# Covering a strand-and-loop surface of a Streptomyces protein

The surface in this study was a patch of β-strands and adjoining loops, where hydrophobic side chains lay among serines, histidines and arginines. It belonged to a transthyretin/hydroxyisourate hydrolase domain-containing protein from Streptomyces, and the designed partner was an 87-residue minibinder.

Target sequence: MSISVRVLDSTSGRPASGLAISLHTPEHGDGPSLARVRTDDAGRVDPLGPALLPRGAYRLVFATGEYFRDLGFETHYTEVILSVHYPGDAVDLHIPLFLSPFSYSTHRGSR

Starting binder: SYKRAKEDLDGILEFVLEELPDFEIVNLTPELHDKVIKLIAKGLENGYVVIEVFKEISETEYNLIIGIINPKESFIVGVFILKKKPN

This is the structural model for those sequences.
């Protein structure tokens, strides 16, 4: 009953460790995030956000520019933003992200 | 280098199979594996980085498209086909 994320760094084929991710609602772009964490050594955040996350729309912000600059890569993007619908308590929402300096990809998570 | 390219590709393939445990890659032959690694290695030597595109064909089939990209251009270096395991 949560949102979880796993990020692969496609430049190395290894998990993207230490990548900052924040969770927001779309209603208050200037408001404080619901969560701000960094991925672990496996590239994971589980859970992302508070324990009682209501059904609704959310925005996941990945600080990819900071991440790649710290690794010495040039990138044209400051961040990646995924707008998602969280269906609520009955379903875990898992979001895998493949990350490169000039491209990113996501797909339907594990069943 | 071949070693780095192999680590990159194998990491991507492992990640995908961990995210889709009911699926298998049906065209992963030593010939395709080696060919894709060599193309990635050449790309890395020339300033490209690896990208992947994951395309759903159906609920039981995906294509994993591997490419190399720089600011000017991109190339597809391989396509892996994932199919849901028979049960």
């Amino acid at each position: 009953m949560s949102i979880s994320v796993r990020v692969l760094d496609s430049t190395s084929g290894r998990p993207a460790s230490g990548l900052a991710i924040s969770l927001h609602t779309p209603e208050h772009g200037d408001g404080p995030s619901l969560a701000r964490v960094r991925t672990d050594d496996a590239g994971r955040v589980d859970p992302l956000g508070p324990a009682l996350l209501p059904r609704g729309a959310y925005r996941l912000v990945f600080a990819t520019g900071e991440y790649f600059r710290d690794l010495g890569f040039e990138t044209h993007y400051t961040e990646v933003i995924l707008s998602v619908h969280y269906p609520g308590d009955a379903v875990d929402l898992h979001i895998p992200l493949f990350l490169s300096p000039f491209s990113y990809s996501t797909h339907r998570g594990s069943r | 280098s071949y070693k780095r390219a192999k680590e990159d590709l194998d990491g991507i393939l492992e990640f995908v199979l961990e995210e889709l445990p009911d699926f298998e890659i049906v065209n992963l032959t030593p010939e395709l594996h080696d060919k894709v690694i060599k193309l990635i290695a050449k790309g890395l030597e020339n300033g490209y980085v690896v990208i992947e595109v994951f395309k759903e064909i159906s609920e039981t089939e995906y294509n994993l498209i591997i490419g190399i990209i720089n600011p000017k251009e991109s190339f597809i270096v391989g396509v892996f086909i994932l199919k849901k395991k028979p049960n």

All structures were predicted and all outcomes came from comparing the modelled interfaces, so nothing was measured. Each candidate was made by mutating the best binder so far, called the reference. The first reference was the starting design, which could not be placed reliably on the target.

## 1. G11Y

G11Y, in the binder's first helix, was expected to give a weaker binder. Neither version had a dependable position on the target, so no contacts explained the result.

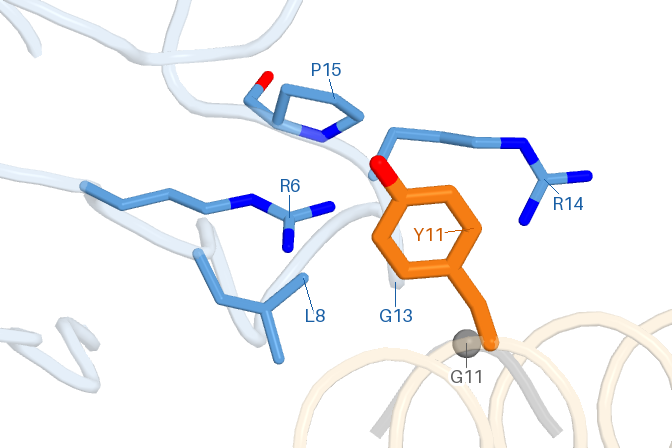
G11Y near target L8, G13 and P15, with the old residue gray, the new one orange and the target's residues blue. Throughout, dashed lines are the polar contacts of just the one model drawn; the text goes by what most predictions agree on, which may be fewer bonds.

## 2. D8I

With D8I, the candidate was expected to be a stronger binder and became the reference. The complex was now well defined, with this first-helix isoleucine resting against target loop residues T11 and S12. A hydrophobic side chain was probably easier to bury there than a charged one.

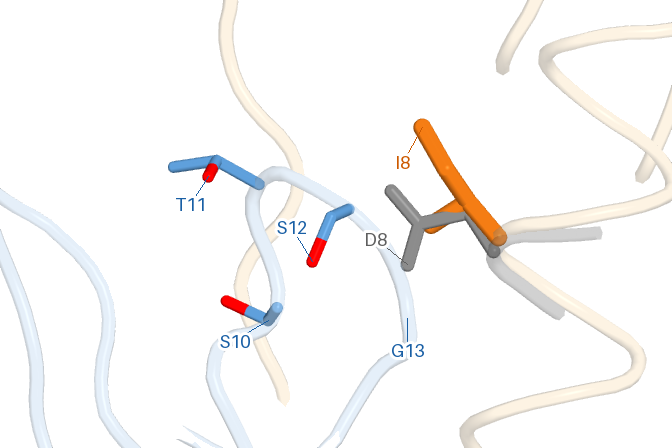
D8I beside target S10, T11, S12 and G13.

## 3. F54L

F54L, in the second strand, also gave a predicted stronger binder and was kept. Leucine met target F98 and H107 as phenylalanine had, while binder E19 stopped leaning on target R6. The smaller side chain may have fitted more easily, though its unchanged partners left the reason open.

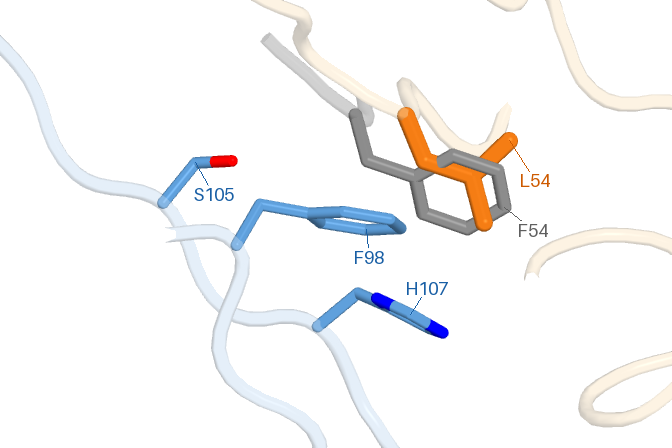
F54L with target F98, S105 and H107.

## 4. I8L

A weaker binder was expected from I8L, so isoleucine stayed. Leucine touched target S12 but no longer T11, and binder I69 and P71 lost contact with target F102. Because the two side chains are isomers, the result pointed to shape, perhaps isoleucine's branch near the backbone.

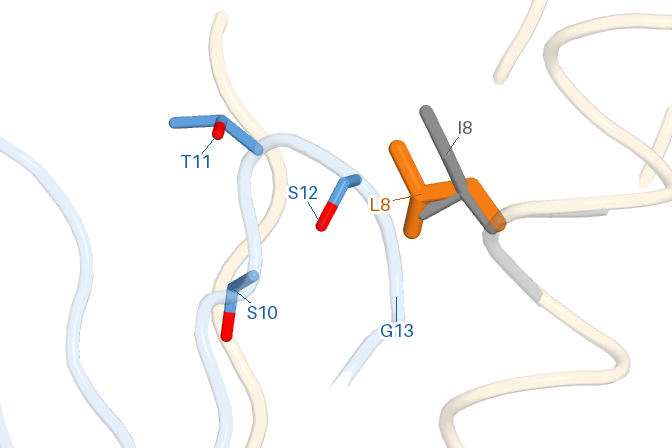
I8L next to target T11 and S12.

## 5. F15L

The F15L candidate was predicted to be a weaker binder. From the first helix, phenylalanine had covered target R6, V7, L8 and F98; leucine retained L8 and otherwise met R14 and P15. Gains elsewhere, including a backbone hydrogen bond from binder V50 to target S10, apparently did not make up for the broad ring.

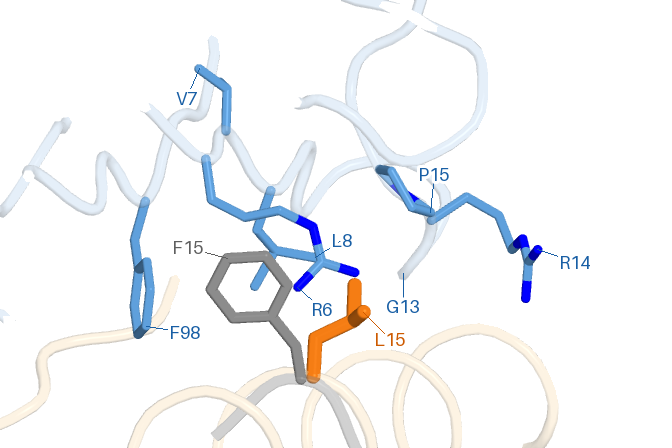
F15L among target R6, V7, L8, R14, P15 and F98.

## 6. I51A

I51A was expected to make a far stronger binder and was carried forward. The second-strand isoleucine had pressed against target S103, whereas alanine only grazed S10, S100 and S103. Removing bulk from among these small polar residues plausibly let the strand settle against the target.

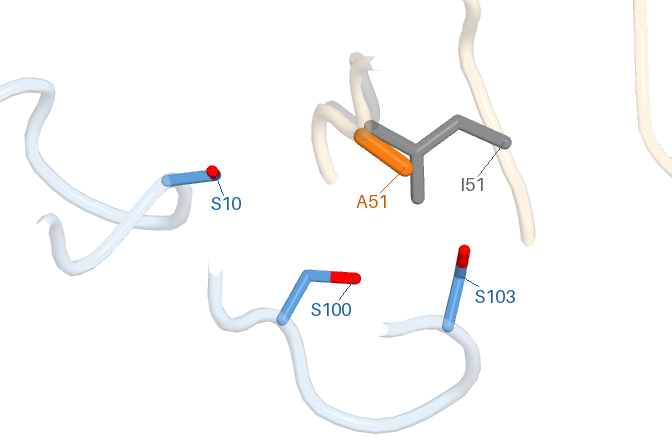
I51A facing target S10, S100 and S103.

## 7. E52P

For E52P, in the same strand, the prediction was a weaker binder. Proline preserved the contact with target F98 and the backbone hydrogen bond to S105, but merely touched S10, to which glutamate had hydrogen-bonded. Binder V49 also parted from target F102. Proline's constrained backbone may have suited the strand poorly.

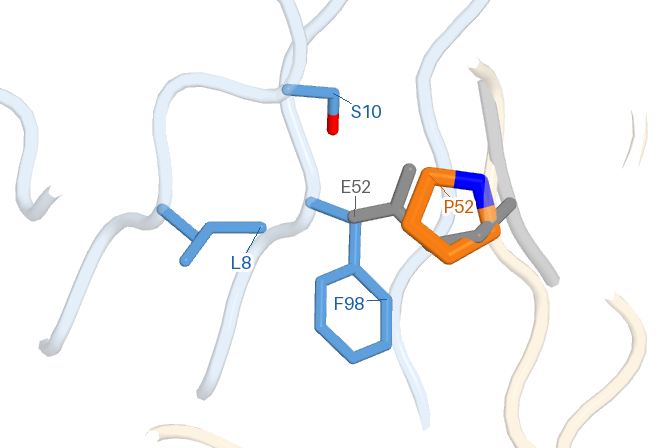
E52P with target L8, S10 and F98.

## 8. E59Y

E59Y left the expected binding about the same, and the reference stood. This loop glutamate had no steady partner. Tyrosine lay against target R111, but that contact at the end of the target chain seemed to add little.

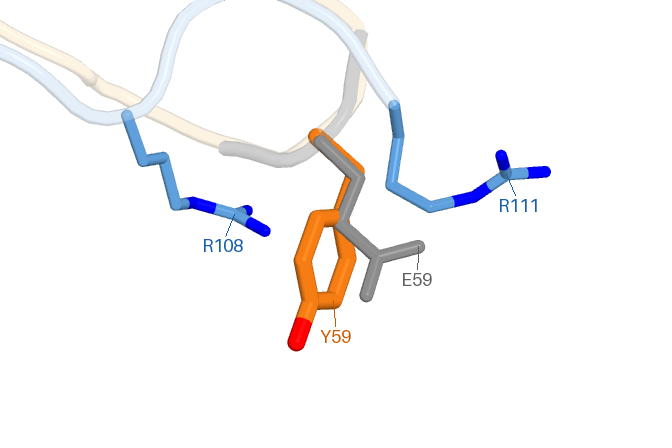
E59Y near target R108 and R111.

## 9. E52W

E52W was expected to produce a far weaker binder. Glutamate had engaged target S10, F98 and S105; with tryptophan, the binder could no longer be positioned with confidence. The large indole probably found no room.

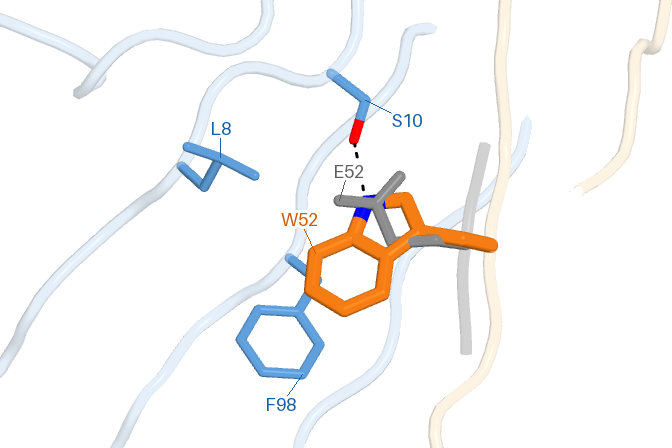
E52W alongside target L8, S10 and F98.

## 10. P71E

The loop mutation P71E made little difference to predicted binding and was not kept. Glutamate maintained proline's contact with target F102 and added a hydrogen bond to H76, but came close to the target's negatively charged E74. Binder V49 also lost target F102, so gains and costs may have cancelled.

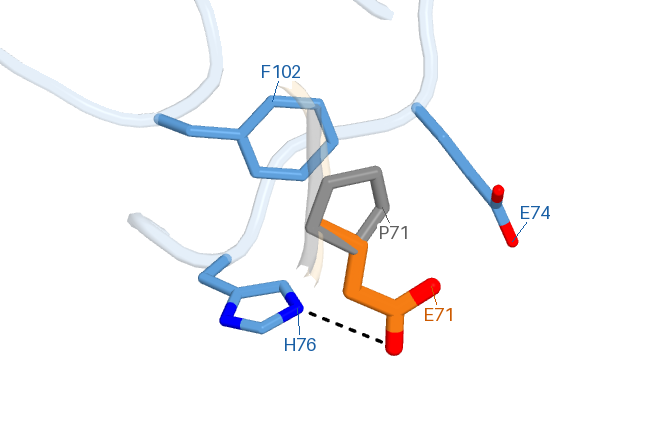
P71E among target E74, H76 and F102.

## 11. E52Y+I69G

Together, E52Y+I69G gave what was expected to be a much weaker binder. Binder E52 had met target S10, F98 and S105, and third-strand I69 had touched F102, but now no reliable complex emerged. Crowding by tyrosine or lost packing with glycine could have been responsible; the pair did not separate them.

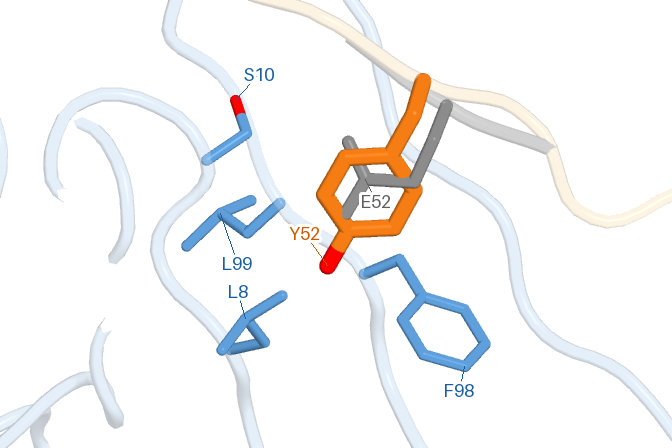
E52Y near target L8, S10, F98 and L99.

## 12. L54Y

L54Y was modelled as a weaker binder. Tyrosine kept the same target partners, F98 and H107, so the contacts offered no explanation. Taken with the earlier phenylalanine, it suggested that leucine fitted this space better than an aromatic ring.

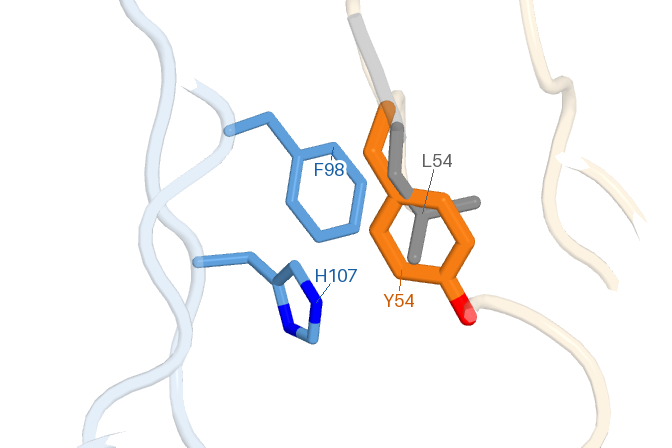
L54Y against target F98 and H107.

## 13. P71F

With P71F, binding was expected to be essentially unchanged, and proline remained. Phenylalanine still rested on target F102 and gained a backbone hydrogen bond to H76, with no evident benefit.

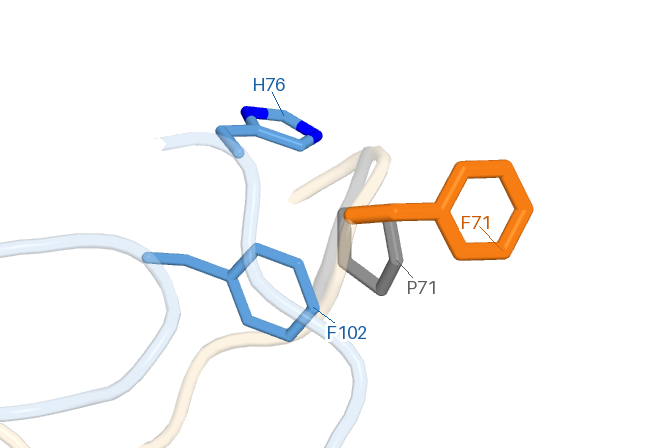
P71F beside target H76 and F102.

## 14. Y62E

A far weaker binder was predicted for Y62E, in the third strand. Tyrosine had only brushed target H107 and R108; glutamate formed a salt bridge with R108, and the binder shifted. Binder L20 and Y48 found new contacts, but I8 left target T11, and binder V49 left target P101 and F102. Tyrosine may have supported the binder's own fold, or the new charge pair may have favored a poorer placement.

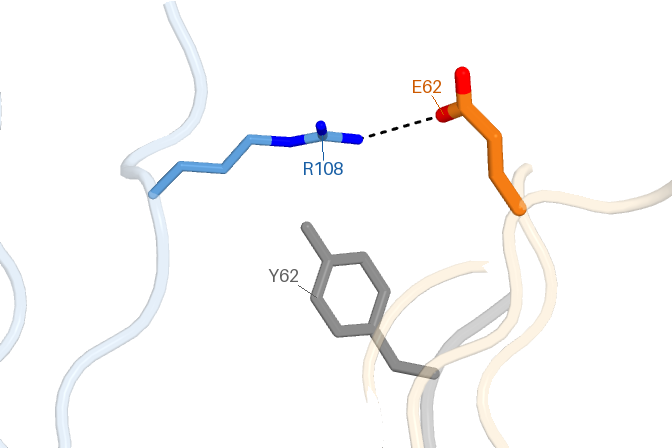
Y62E and target R108, with the old binder superimposed on the new pose.

## 15. E52A+P71A

The E52A+P71A candidate was expected to be a stronger binder and became the reference. A52 still touched target F98, without the hydrogen bonds to S10 and S105, and A71 still touched target F102. Binder I12 and F15 gained target S10 and P15, respectively, and binder V50 made a backbone hydrogen bond to target S10, although binder V49 lost target F102. Smaller side chains may have allowed closer seating, but neither mutation could be credited alone.

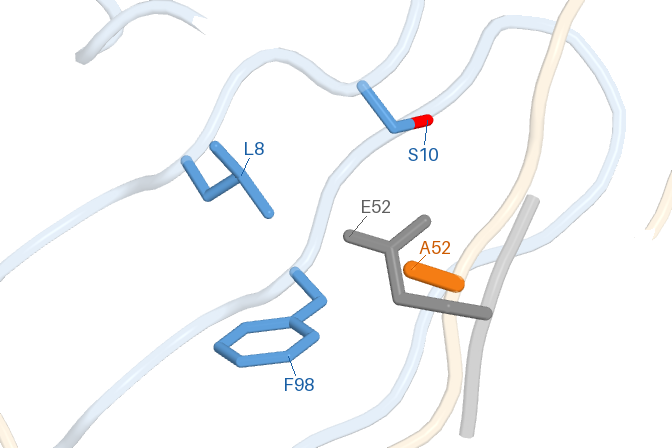
E52A facing target L8, S10 and F98.

## 16. F15N

F15N yielded a predicted weaker binder. Of the ring's target partners, R6, V7, L8, P15 and F98, asparagine kept only L8, while binder E18 replaced E19 in lying against target R6. A short polar amide was probably poor cover for this largely hydrophobic patch.

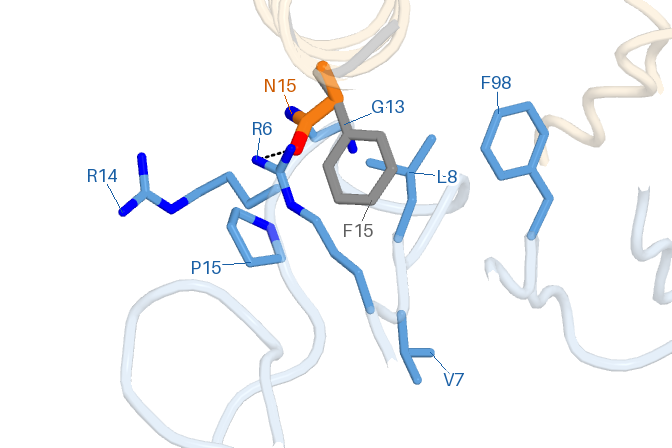
F15N among target R6, V7, L8, P15 and F98.

## 17. I8Y

I8Y was expected to result in a much weaker binder. Tyrosine reached target T11 and S12 as isoleucine had, but binder I12 lost target S10. The ring may have wedged the helix away, though so small a change in contacts hardly explained so large an effect.

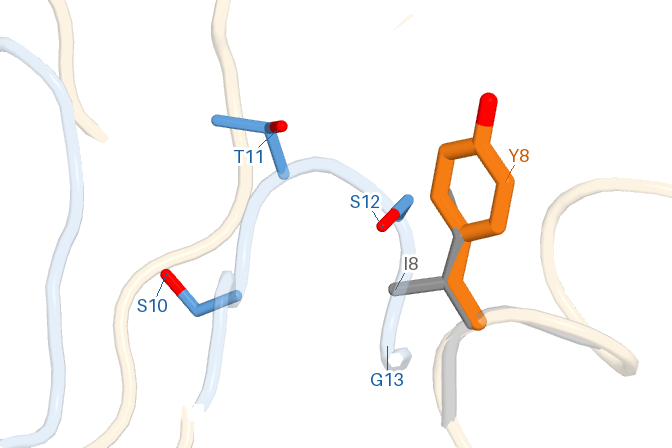
I8Y beside target S10, T11 and S12.

## 18. E19Q

The first-helix mutation E19Q was predicted to give a weaker binder. Glutamine retained the hydrogen bond to target H94 and added a backbone hydrogen bond to S110, but lost the packing and salt bridge with R6. Binder I12 and F15 also gave up target S10 and P15, respectively. As the two side chains are similar in size, the missing charge was the likely cause.

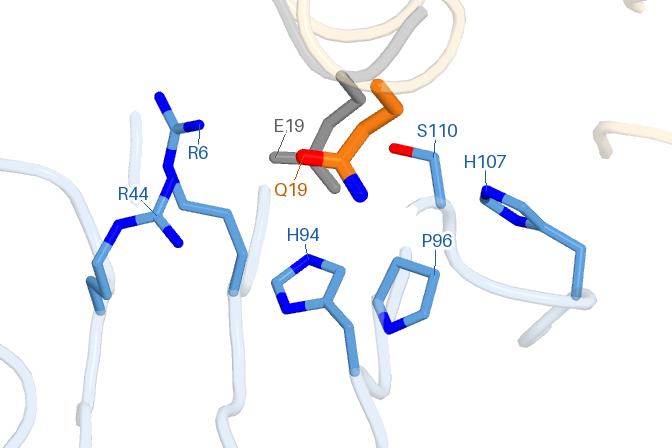
E19Q with target R6, H94 and S110.

## What the predictions favored

The best design was candidate 15, carrying D8I+I51A+E52A+F54L+P71A. Its interface was confidently modelled, and it was expected to be a far stronger binder than the start.

Final binder: SYKRAKEILDGILEFVLEELPDFEIVNLTPELHDKVIKLIAKGLENGYVVAAVLKEISETEYNLIIGIINAKESFIVGVFILKKKPN

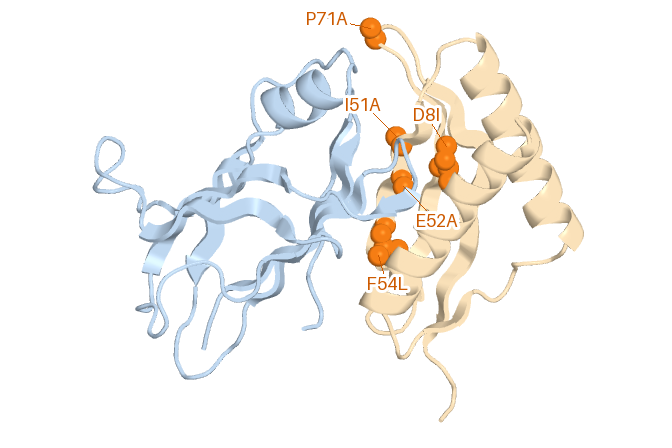
The final complex, with the target pale blue, the binder pale orange and side chains that differ from the start as orange spheres.

Along the binder's first helix, the predictions favored isoleucine at 8 against target T11 and S12, phenylalanine at 15 over the patch around target L8 and F98, and glutamate at 19 opposite target R6. Binder I12 and V16 extended the hydrophobic face, and E18 also paired with target R6, though these three were never varied.

On the second strand, the preference was for modest size: alanine at 51, leucine at 54 and probably alanine at 52, which was tested only in a pair. Around them, binder V49 and V53 supplied packing, V50 a backbone hydrogen bond to target S10, and binder E56 a salt bridge to target R108. Binder I69 and A71 covered target F102, with position 71 tolerating varied side chains.

The predictions disfavored aspartate, leucine or tyrosine at 8, smaller residues at 15, loss of charge at 19, proline or large rings at 52, aromatics at 54 and glutamate in place of Y62. Overall, they favored a close fit of helix and strand over extra contacts from the binder's loops.